# Designing a minibinder against a DUF4262 domain-containing protein

The target was a DUF4262 domain-containing protein.

Target sequence: MTVTEALRKIKEVLQNDDELIDYCLQRYGRRHRVYLGLDLNAPPEAADYPLIAIGYRSSYAERNLRRFVSSTVTLFVGITYEGQEEDEHGNREYTGVAELEDFATLVRNRVCQIEDLPIEVLGFEPDFPAPYPVWTGRIEISLKSVEQRR

Starting binder: SRERRRRRIARAAVRVLREMKRLAEEYPDNELMQALADLLQEAIDMIENGEYDFDFDSVDFNSYFEDIDDADLYFDIWRLLIYLKLYMKQLQ

In silico complex, binder last:
């Protein structure tokens, strides 16, 4: 399986996953979208959320003297969420951070369950600060057994 | 209060532009990345002068990456563009 075939498999699994769809319909009133690839001329807008965007990473050309496994992949996750709480003393919590973490956890769990595609989650990092009410983060994964041919 | 909110949003937009510029400047010998840094500085100067009508939608950002193979940089600029365009909509 090539890296490209693995990325298309990830897109297919995430976009068709009934639990993700049901979660997003219940929480956000719409299905999530899954993008394969990034376009600097078309960054996501409000209508695109909840969103999972699959960014293929290749460290090989950037690190010419080291062969990196070109299997490192970034999953961008983004939501809109307007929840906030403030007490009488001005202590404030933006609950969109927790909401993003819940969405990212569900995405991460589904990616780890893809048959015949051994994936390791390397980490999740929310993007702070974020422009309220948009909350974004990234899930870093490794495609351990995907062939990379020259 | 509205003017204070606008100035806060403008400062946030400038912070995003400065980070994008810093990333482009990590390639000091790349002419396209230096052209990108110059474009971003022009936008910074306009916003700091209270001019919020820079048209980022007309910029072909992909053209600045024609001779560079840095997926991390591309992703980071893409993410920062998300934030920039949200702030600019609030200013305009």
């Amino acid at each position: 399986m090539t890296v490209t075939e693995a990325l298309r498999k990830i897109k297919e699994v995430l976009q068709n996953d009934d639990e993700l769809i049901d979660y997003c319909l219940q929480r956000y009133g719409r299905r999530h979208r899954v993008y394969l690839g990034l376009d600097l001329n078309a960054p996501p807008e409000a209508a695109d959320y909840p969103l999972i965007a699959i960014g293929y990473r290749s460290s090989y050309a950037e690190r010419n003297l080291r062969r990196f496994v070109s299997s490192t992949v970034t999953l961008f996750v983004g939501i809109t969420y307007e929840g906030q709480e403030e007490d009488e003393h001005g202590n404030r919590e933006y609950t969109g951070v927790a909401e993003l973490e819940d969405f990212a956890t569900l995405v991460r769990n589904r990616v780890c369950q893809i048959e015949d595609l051994p994936i390791e989650v390397l980490g999740f990092e929310p993007d702070f600060p974020a422009p309220y009410p948009v909350w974004t983060g990234r899930i870093e994964i490794s495609l351990k057994s995907v062939e990379q041919r020259r | 209060s509205r003017e204070r909110r606008r100035r806060r949003i403008a400062r946030a937009a400038v912070r995003v532009l400065r980070e994008m510029k810093r990333l482009a400047e990590e390639y000091p010998d790349n002419e396209l990345m230096q052209a990108l840094a110059d474009l971003l500085q022009e936008a910074i100067d306009m916003i700091e002068n209270g001019e919020y009508d820079f048209d980022f939608d007309s910029v072909d950002f992909n053209s600045y990456f024609e001779d560079i193979d840095d997926a991390d940089l591309y992703f980071d600029i893409w993410r920062l563009l998300i934030y920039l365009k949200l702030y600019m909509k609030q200013l305009q």

Every structure and outcome here was computed rather than measured, with designs compared by their predicted interfaces.

## 1. Positions 71, 77, 78 and 81

We begin with glycine in place of the binder's Ala71, methionine in place of Ile77, phenylalanine in place of Trp78 and asparagine in place of Leu81. Against the starting design, predicted binding was stronger, and this mutant became the incumbent.

Phe78 kept the target's Leu38, Asp39, Pro44 and Phe76, though it lost tryptophan's backbone hydrogen bond. Asn81 traded packing for a hydrogen bond to the target's Leu40 backbone, a natural job for an amide. Met77 still lay against Leu40, and Gly71 made no lasting contact. No single change could claim the gain.

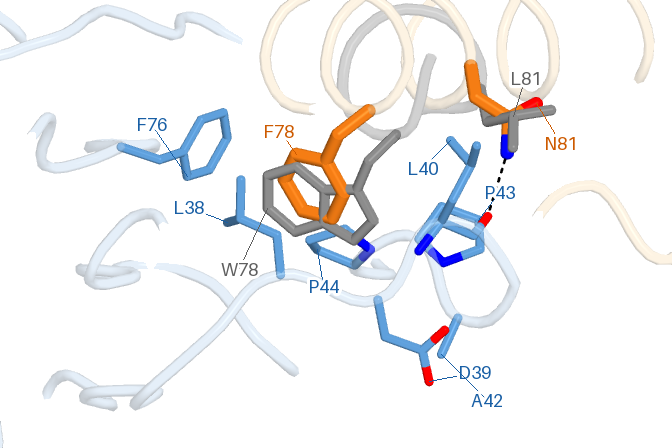
Phenylalanine in place of Trp78 and asparagine in place of Leu81 near the target's Leu38, Leu40 and Phe76, with old side chains gray, new ones orange and target residues blue. Here and below, any dashes link polar atoms that lie close in one sampled model; the description keeps to bonds found in a majority of the models.

## 2. Positions 60 and 83

Next came glutamate in place of Asp60 and tryptophan in place of Tyr83; modelled binding dropped sharply. Asp60 had hydrogen-bonded to the target's Asn41, and Tyr83 to its Thr136. Both replacements were larger, but the mutant could not be placed reliably, so the cause stayed open.

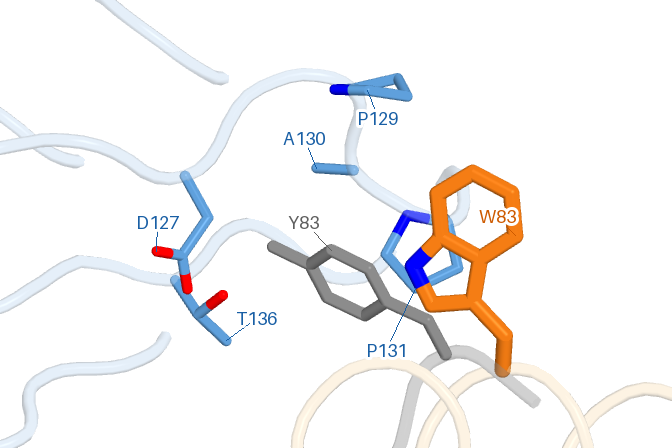
Tryptophan in place of Tyr83, by the target's Pro131 and Thr136.

## 3. Position 82

Introducing methionine in place of Ile82 greatly lowered predicted affinity. Methionine kept the target's Pro44 and Phe76 and even added Pro43, so the contacts don't explain the loss. Perhaps this spot prefers a compact, branched side chain.

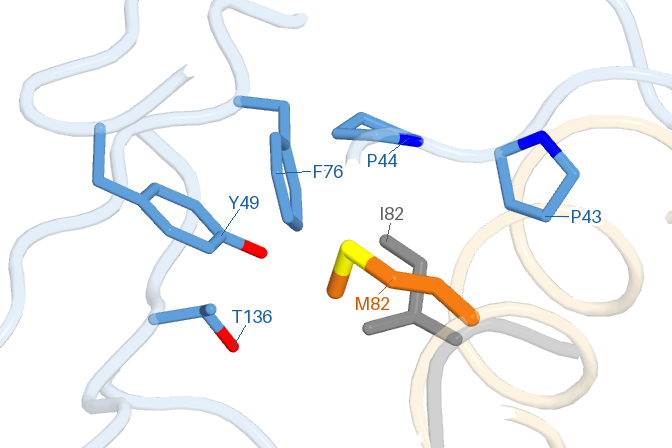
Methionine in place of Ile82, by the target's Pro43, Pro44 and Phe76.

## 4. Positions 69, 75, 78 and 82

With asparagine in place of Asp69, leucine in place of Phe75, histidine in place of Phe78 and glutamine in place of Ile82, the binder was expected to bind far worse. No dependable arrangement emerged. Asp69 had been peripheral, but the other three had all pressed on the target's Phe76, so weakening that hydrophobic cluster was a plausible cause.

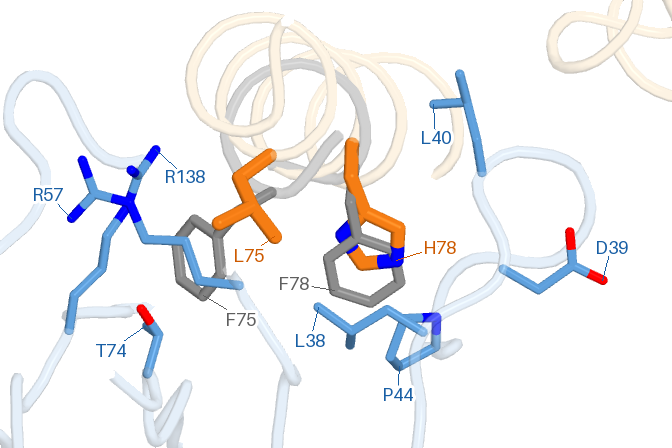
Histidine in place of Phe78 and leucine in place of Phe75, near the target's Leu38, Pro44 and Thr74.

## 5. Positions 65, 82 and 83

The predicted affinity with leucine in place of Phe65, valine in place of Ile82 and histidine in place of Tyr83 exceeded the incumbent's, and all three were carried forward.

Leu65 stayed on the target's Leu40 but lost a backbone bond to Arg57. Val82, still branched, held the target's Pro44 and Phe76 and added Pro43. His83 preserved the hydrogen bond to the target's Thr136 with a smaller ring and reached Asp127. The binder's Gln90 also found the target's Tyr132 backbone.

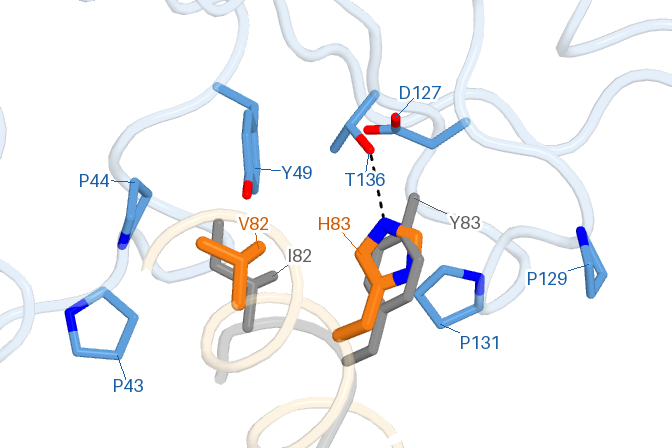
Histidine in place of Tyr83 and valine in place of Ile82, near the target's Pro44, Asp127 and Thr136.

## 6. Positions 59, 75 and 83

Now take threonine in place of Val59, serine in place of Phe75 and tyrosine in place of His83: far weaker than the incumbent, by prediction. The complex could not be modelled with confidence. Val59 had only grazed the target, and Tyr83 had worked earlier, so suspicion fell on Ser75, too small to cover the target's Leu38, Thr74, Phe76 and Arg138.

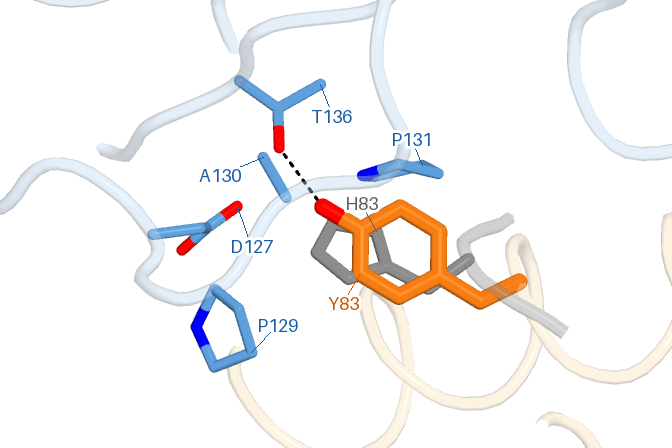
Tyrosine in place of His83, by the target's Asp127, Pro131 and Thr136.

## 7. Positions 75, 79 and 83

Methionine in place of Phe75, methionine in place of Arg79 and phenylalanine in place of His83 were tried together; modelled binding fell. Met75 kept the same target neighbours. Met79 gave up a salt bridge to the target's Asp127, and Phe83, lacking a polar group, could not bond to Thr136. Either loss, or the missing ring at 75, might have mattered.

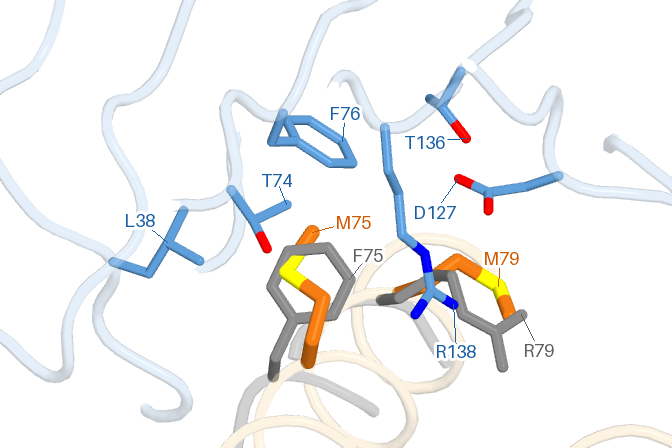
Methionine in place of both Phe75 and Arg79, near the target's Phe76, Asp127 and Arg138.

## 8. Positions 72, 79, 81 and 83

Introducing glutamate in place of Asp72, phenylalanine in place of Arg79, glutamine in place of Asn81 and phenylalanine in place of His83 cut predicted affinity steeply. Each removed a polar link to the target: to Arg57, Asp127, the Leu40 backbone and Thr136, respectively. Notice that Glu72 and Gln81 kept their chemistry and were just one carbon longer, which suggests that reach matters too.

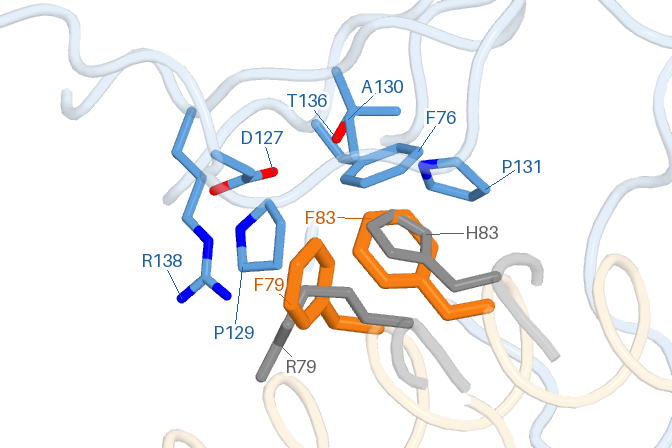
Phenylalanine in place of both His83 and Arg79, near the target's Asp127, Pro131 and Thr136.

## 9. Positions 77 and 87

With valine in place of Met77 and leucine in place of Tyr87, expected binding was much poorer. Val77 scarcely reached the target's Leu40, and Leu87 let go of its Pro131. Aromatic rings stack well on proline, so both changes probably removed useful packing.

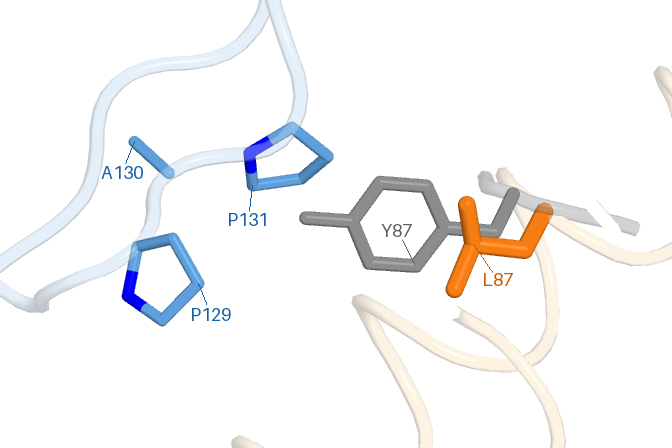
Leucine in place of Tyr87, by the target's Pro129, Ala130 and Pro131.

## 10. Positions 75, 78, 82 and 86

The computed affinity with aspartate in place of Phe75, methionine in place of Phe78, serine in place of Val82 and lysine in place of Leu86 trailed the incumbent's by a wide margin. No convincing complex was found. Three hydrophobic contact residues had turned polar or charged, and burying such groups is usually costly.

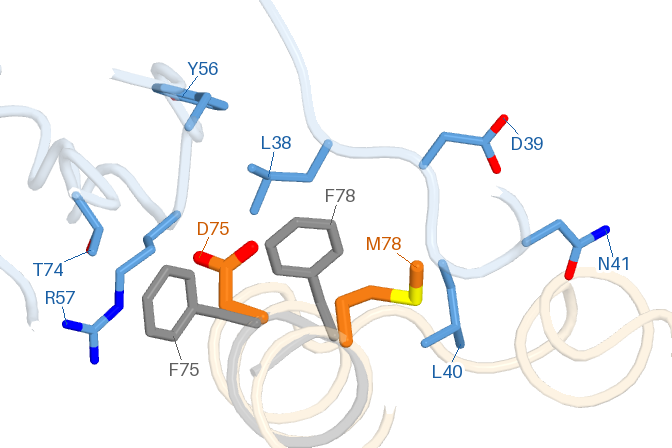
Methionine in place of Phe78 and aspartate in place of Phe75, overlaid on the earlier design's pose near the target's Leu38, Leu40 and Thr74.

## 11. Positions 77, 78, 83 and 86

Consider isoleucine in place of Met77, tryptophan in place of Phe78, tyrosine in place of His83 and serine in place of Leu86: predicted binding was much weaker than the incumbent's. The first three restored starting residues with much their original contacts. Ser86 touched the target's Pro131 but lost Val134, making it a suspect, although the reversions may also have undone earlier gains.

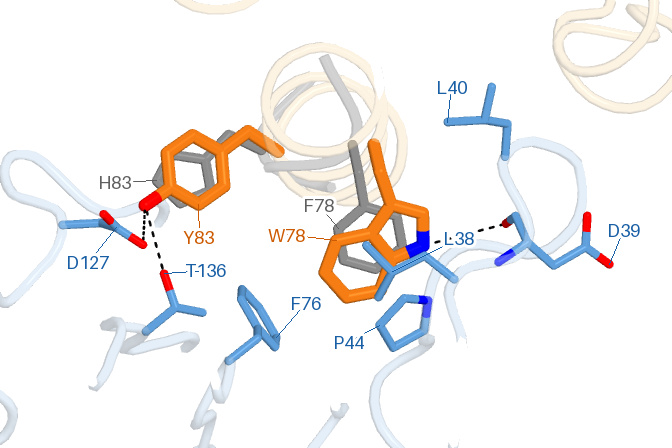
Tryptophan in place of Phe78 and tyrosine in place of His83, near the target's Asp39, Phe76 and Thr136.

## 12. Positions 61 and 74

Then came tyrosine in place of Phe61 and isoleucine in place of Tyr74; modelled binding rose, and this mutant took over as incumbent. Tyr61 kept its packing on the target's Leu40 and its backbone bond to Asn41. Ile74 surrendered the target's Leu38 and a backbone bond to Leu40, which it now only brushed. The contacts don't account for the gain.

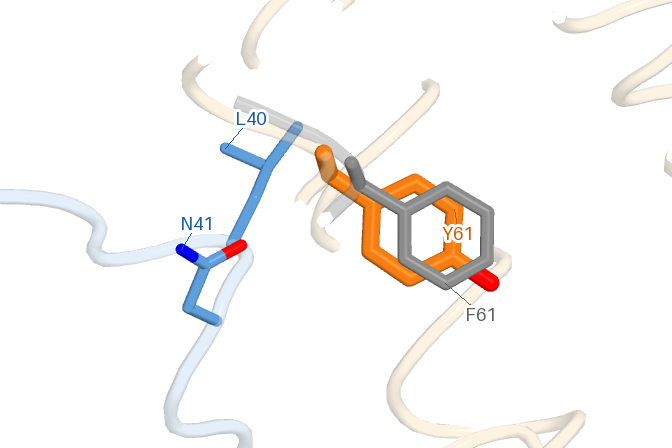
Tyrosine in place of Phe61, by the target's Leu40 and Asn41.

## 13. Position 86

Introducing valine in place of Leu86 raised predicted affinity, and the change was kept. Both residues sat against the target's Pro131 and Val134. Since valine alone made the difference, we might infer that a shorter hydrophobic side chain fitted that surface more comfortably.

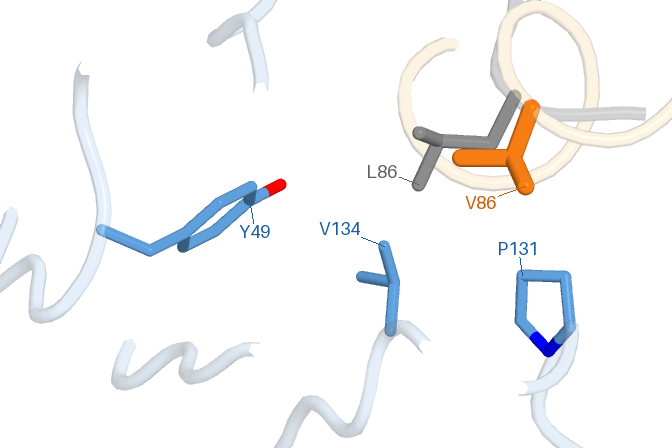
Valine in place of Leu86, by the target's Tyr49, Pro131 and Val134.

## 14. Positions 15, 76, 78 and 82

With glutamate in place of Arg15, glycine in place of Asp76, methionine in place of Phe78 and isoleucine in place of Val82, the binder was predicted to bind far less well. Position 15 made no stable contact, and Ile82 kept valine's partners. Likelier causes were Gly76, which lost a salt bridge to the target's Arg138 and could loosen the helix, and Met78, which held only the target's Leu38 and Leu40.

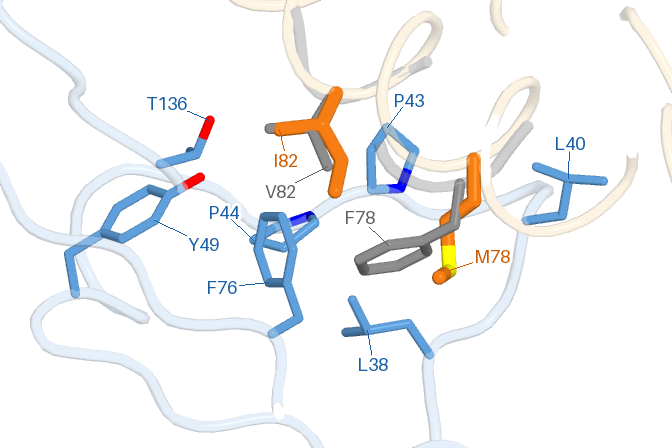
Methionine in place of Phe78 and isoleucine in place of Val82, near the target's Leu40, Pro44 and Phe76.

## 15. Positions 78, 85 and 90

The modelled affinity with valine in place of Phe78, isoleucine in place of Lys85 and aspartate in place of Gln90 fell well below the incumbent's. Val78, like methionine, missed the target's Asp39, Pro44 and Phe76, suggesting that spanning this site takes a ring. Ile85 also lost a salt bridge to the target's Glu45, and Asp90 the bond to its Tyr132 backbone.

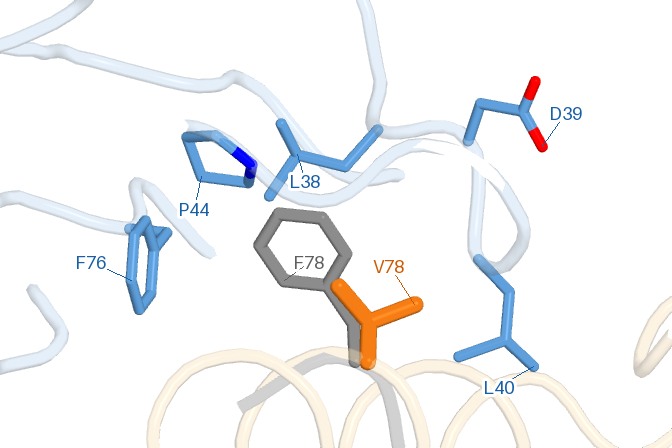
Valine in place of Phe78, by the target's Leu38, Leu40, Pro44 and Phe76.

## 16. Position 72

Histidine in place of Asp72, set against the incumbent, was about equivalent in predicted binding and was not kept. A hydrogen bond to the target's Arg57 replaced the salt bridge, so a negative charge seemed unnecessary here.

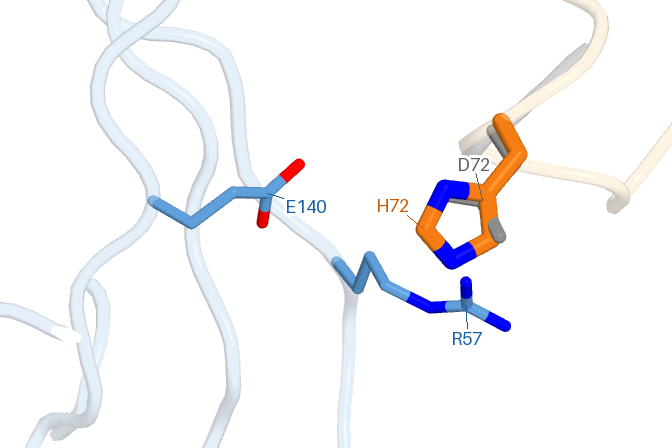
Histidine in place of Asp72, by the target's Arg57 and Glu140.

## 17. Positions 79 and 85

Aspartate in place of Arg79 and isoleucine in place of Lys85 were tried; modelled binding held roughly steady, and the incumbent stayed. Position 79 lay between opposite charges on the target. Arginine had paired with Asp127 while close to Arg138, and aspartate did the reverse, perhaps an even trade. Ile85 lost the target's Glu45 but still rested on Pro43.

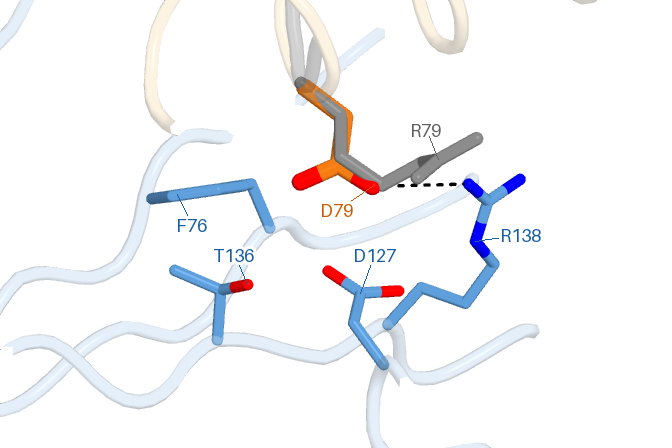
Aspartate in place of Arg79, by the target's Asp127 and Arg138.

## 18. Positions 15, 71, 77 and 90

Introducing histidine in place of Arg15, leucine in place of Gly71, lysine in place of Met77 and lysine in place of Gln90 sharply reduced predicted affinity. His15 made no lasting contact, and Lys90 kept the bond to the target's Tyr132. Leu71 met the target's Gly55 and Tyr56, possibly crowding them, while Lys77 put a charged side chain against its hydrophobic Leu40. Either could have been responsible.

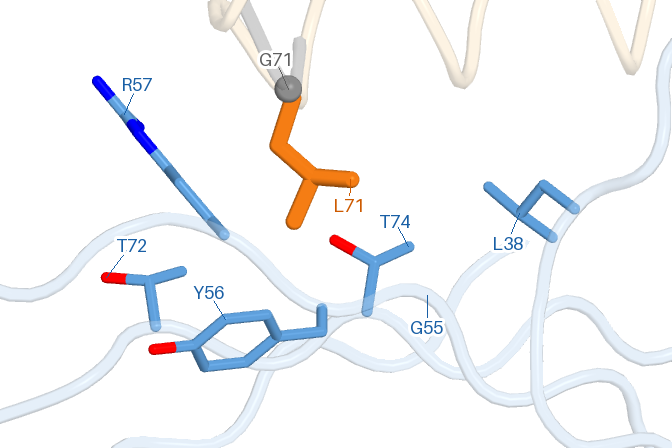
Leucine in place of Gly71, by the target's Gly55, Tyr56 and Arg57.

## What this target wants

The best design was mutant 13, which also carried the changes from mutants 1, 5 and 12. Its interface was confidently modelled, and its predicted binding far surpassed the starting design's.

Final binder: SRERRRRRIARAAVRVLREMKRLAEEYPDNELMQALADLLQEAIDMIENGEYDFDFDSVDYNSYLEDIDDGDLIFDMFRLNVHLKVYMKQLQ

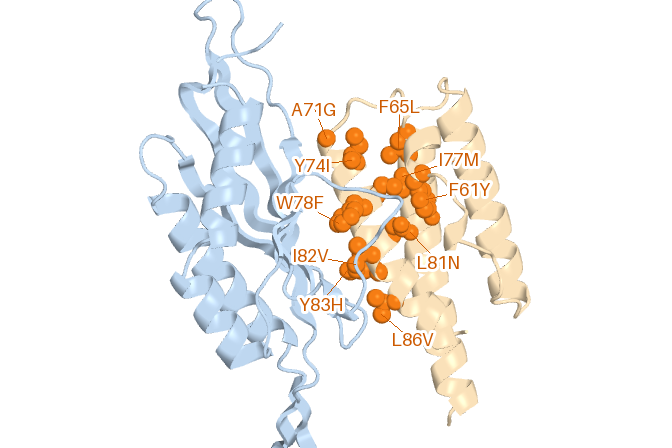
The final complex, with the target pale blue, the binder pale orange and side chains that differ from the start as orange spheres.

The predictions favored a hydrophobic face on the binder's fourth helix: phenylalanines at 75 and 78 over the target's Leu38 and Phe76, methionine at 77 on Leu40, valines at 82 and 86 against Pro44 and Val134, and tyrosine at 87 on Pro131. Single changes supported valine at 86 and argued against methionine at 82; the other preferences rested on combined changes.

Around that face, they favored well-placed polar groups. The binder's Asp60, Tyr61 and Asn62 engaged the target's Asn41, while Asn81 bonded to the Leu40 backbone, His83 to Thr136, Asp76 to Arg138 and Gln90 to the Tyr132 backbone. Binder positions 72, 79 and 85 appeared flexible about charge.

What the predictions disfavored, mostly in combination, was losing the rings at 75, 78 or 87, putting polar or charged residues into the hydrophobic face, adding bulk at 71, or giving up the hydrogen bond at 83.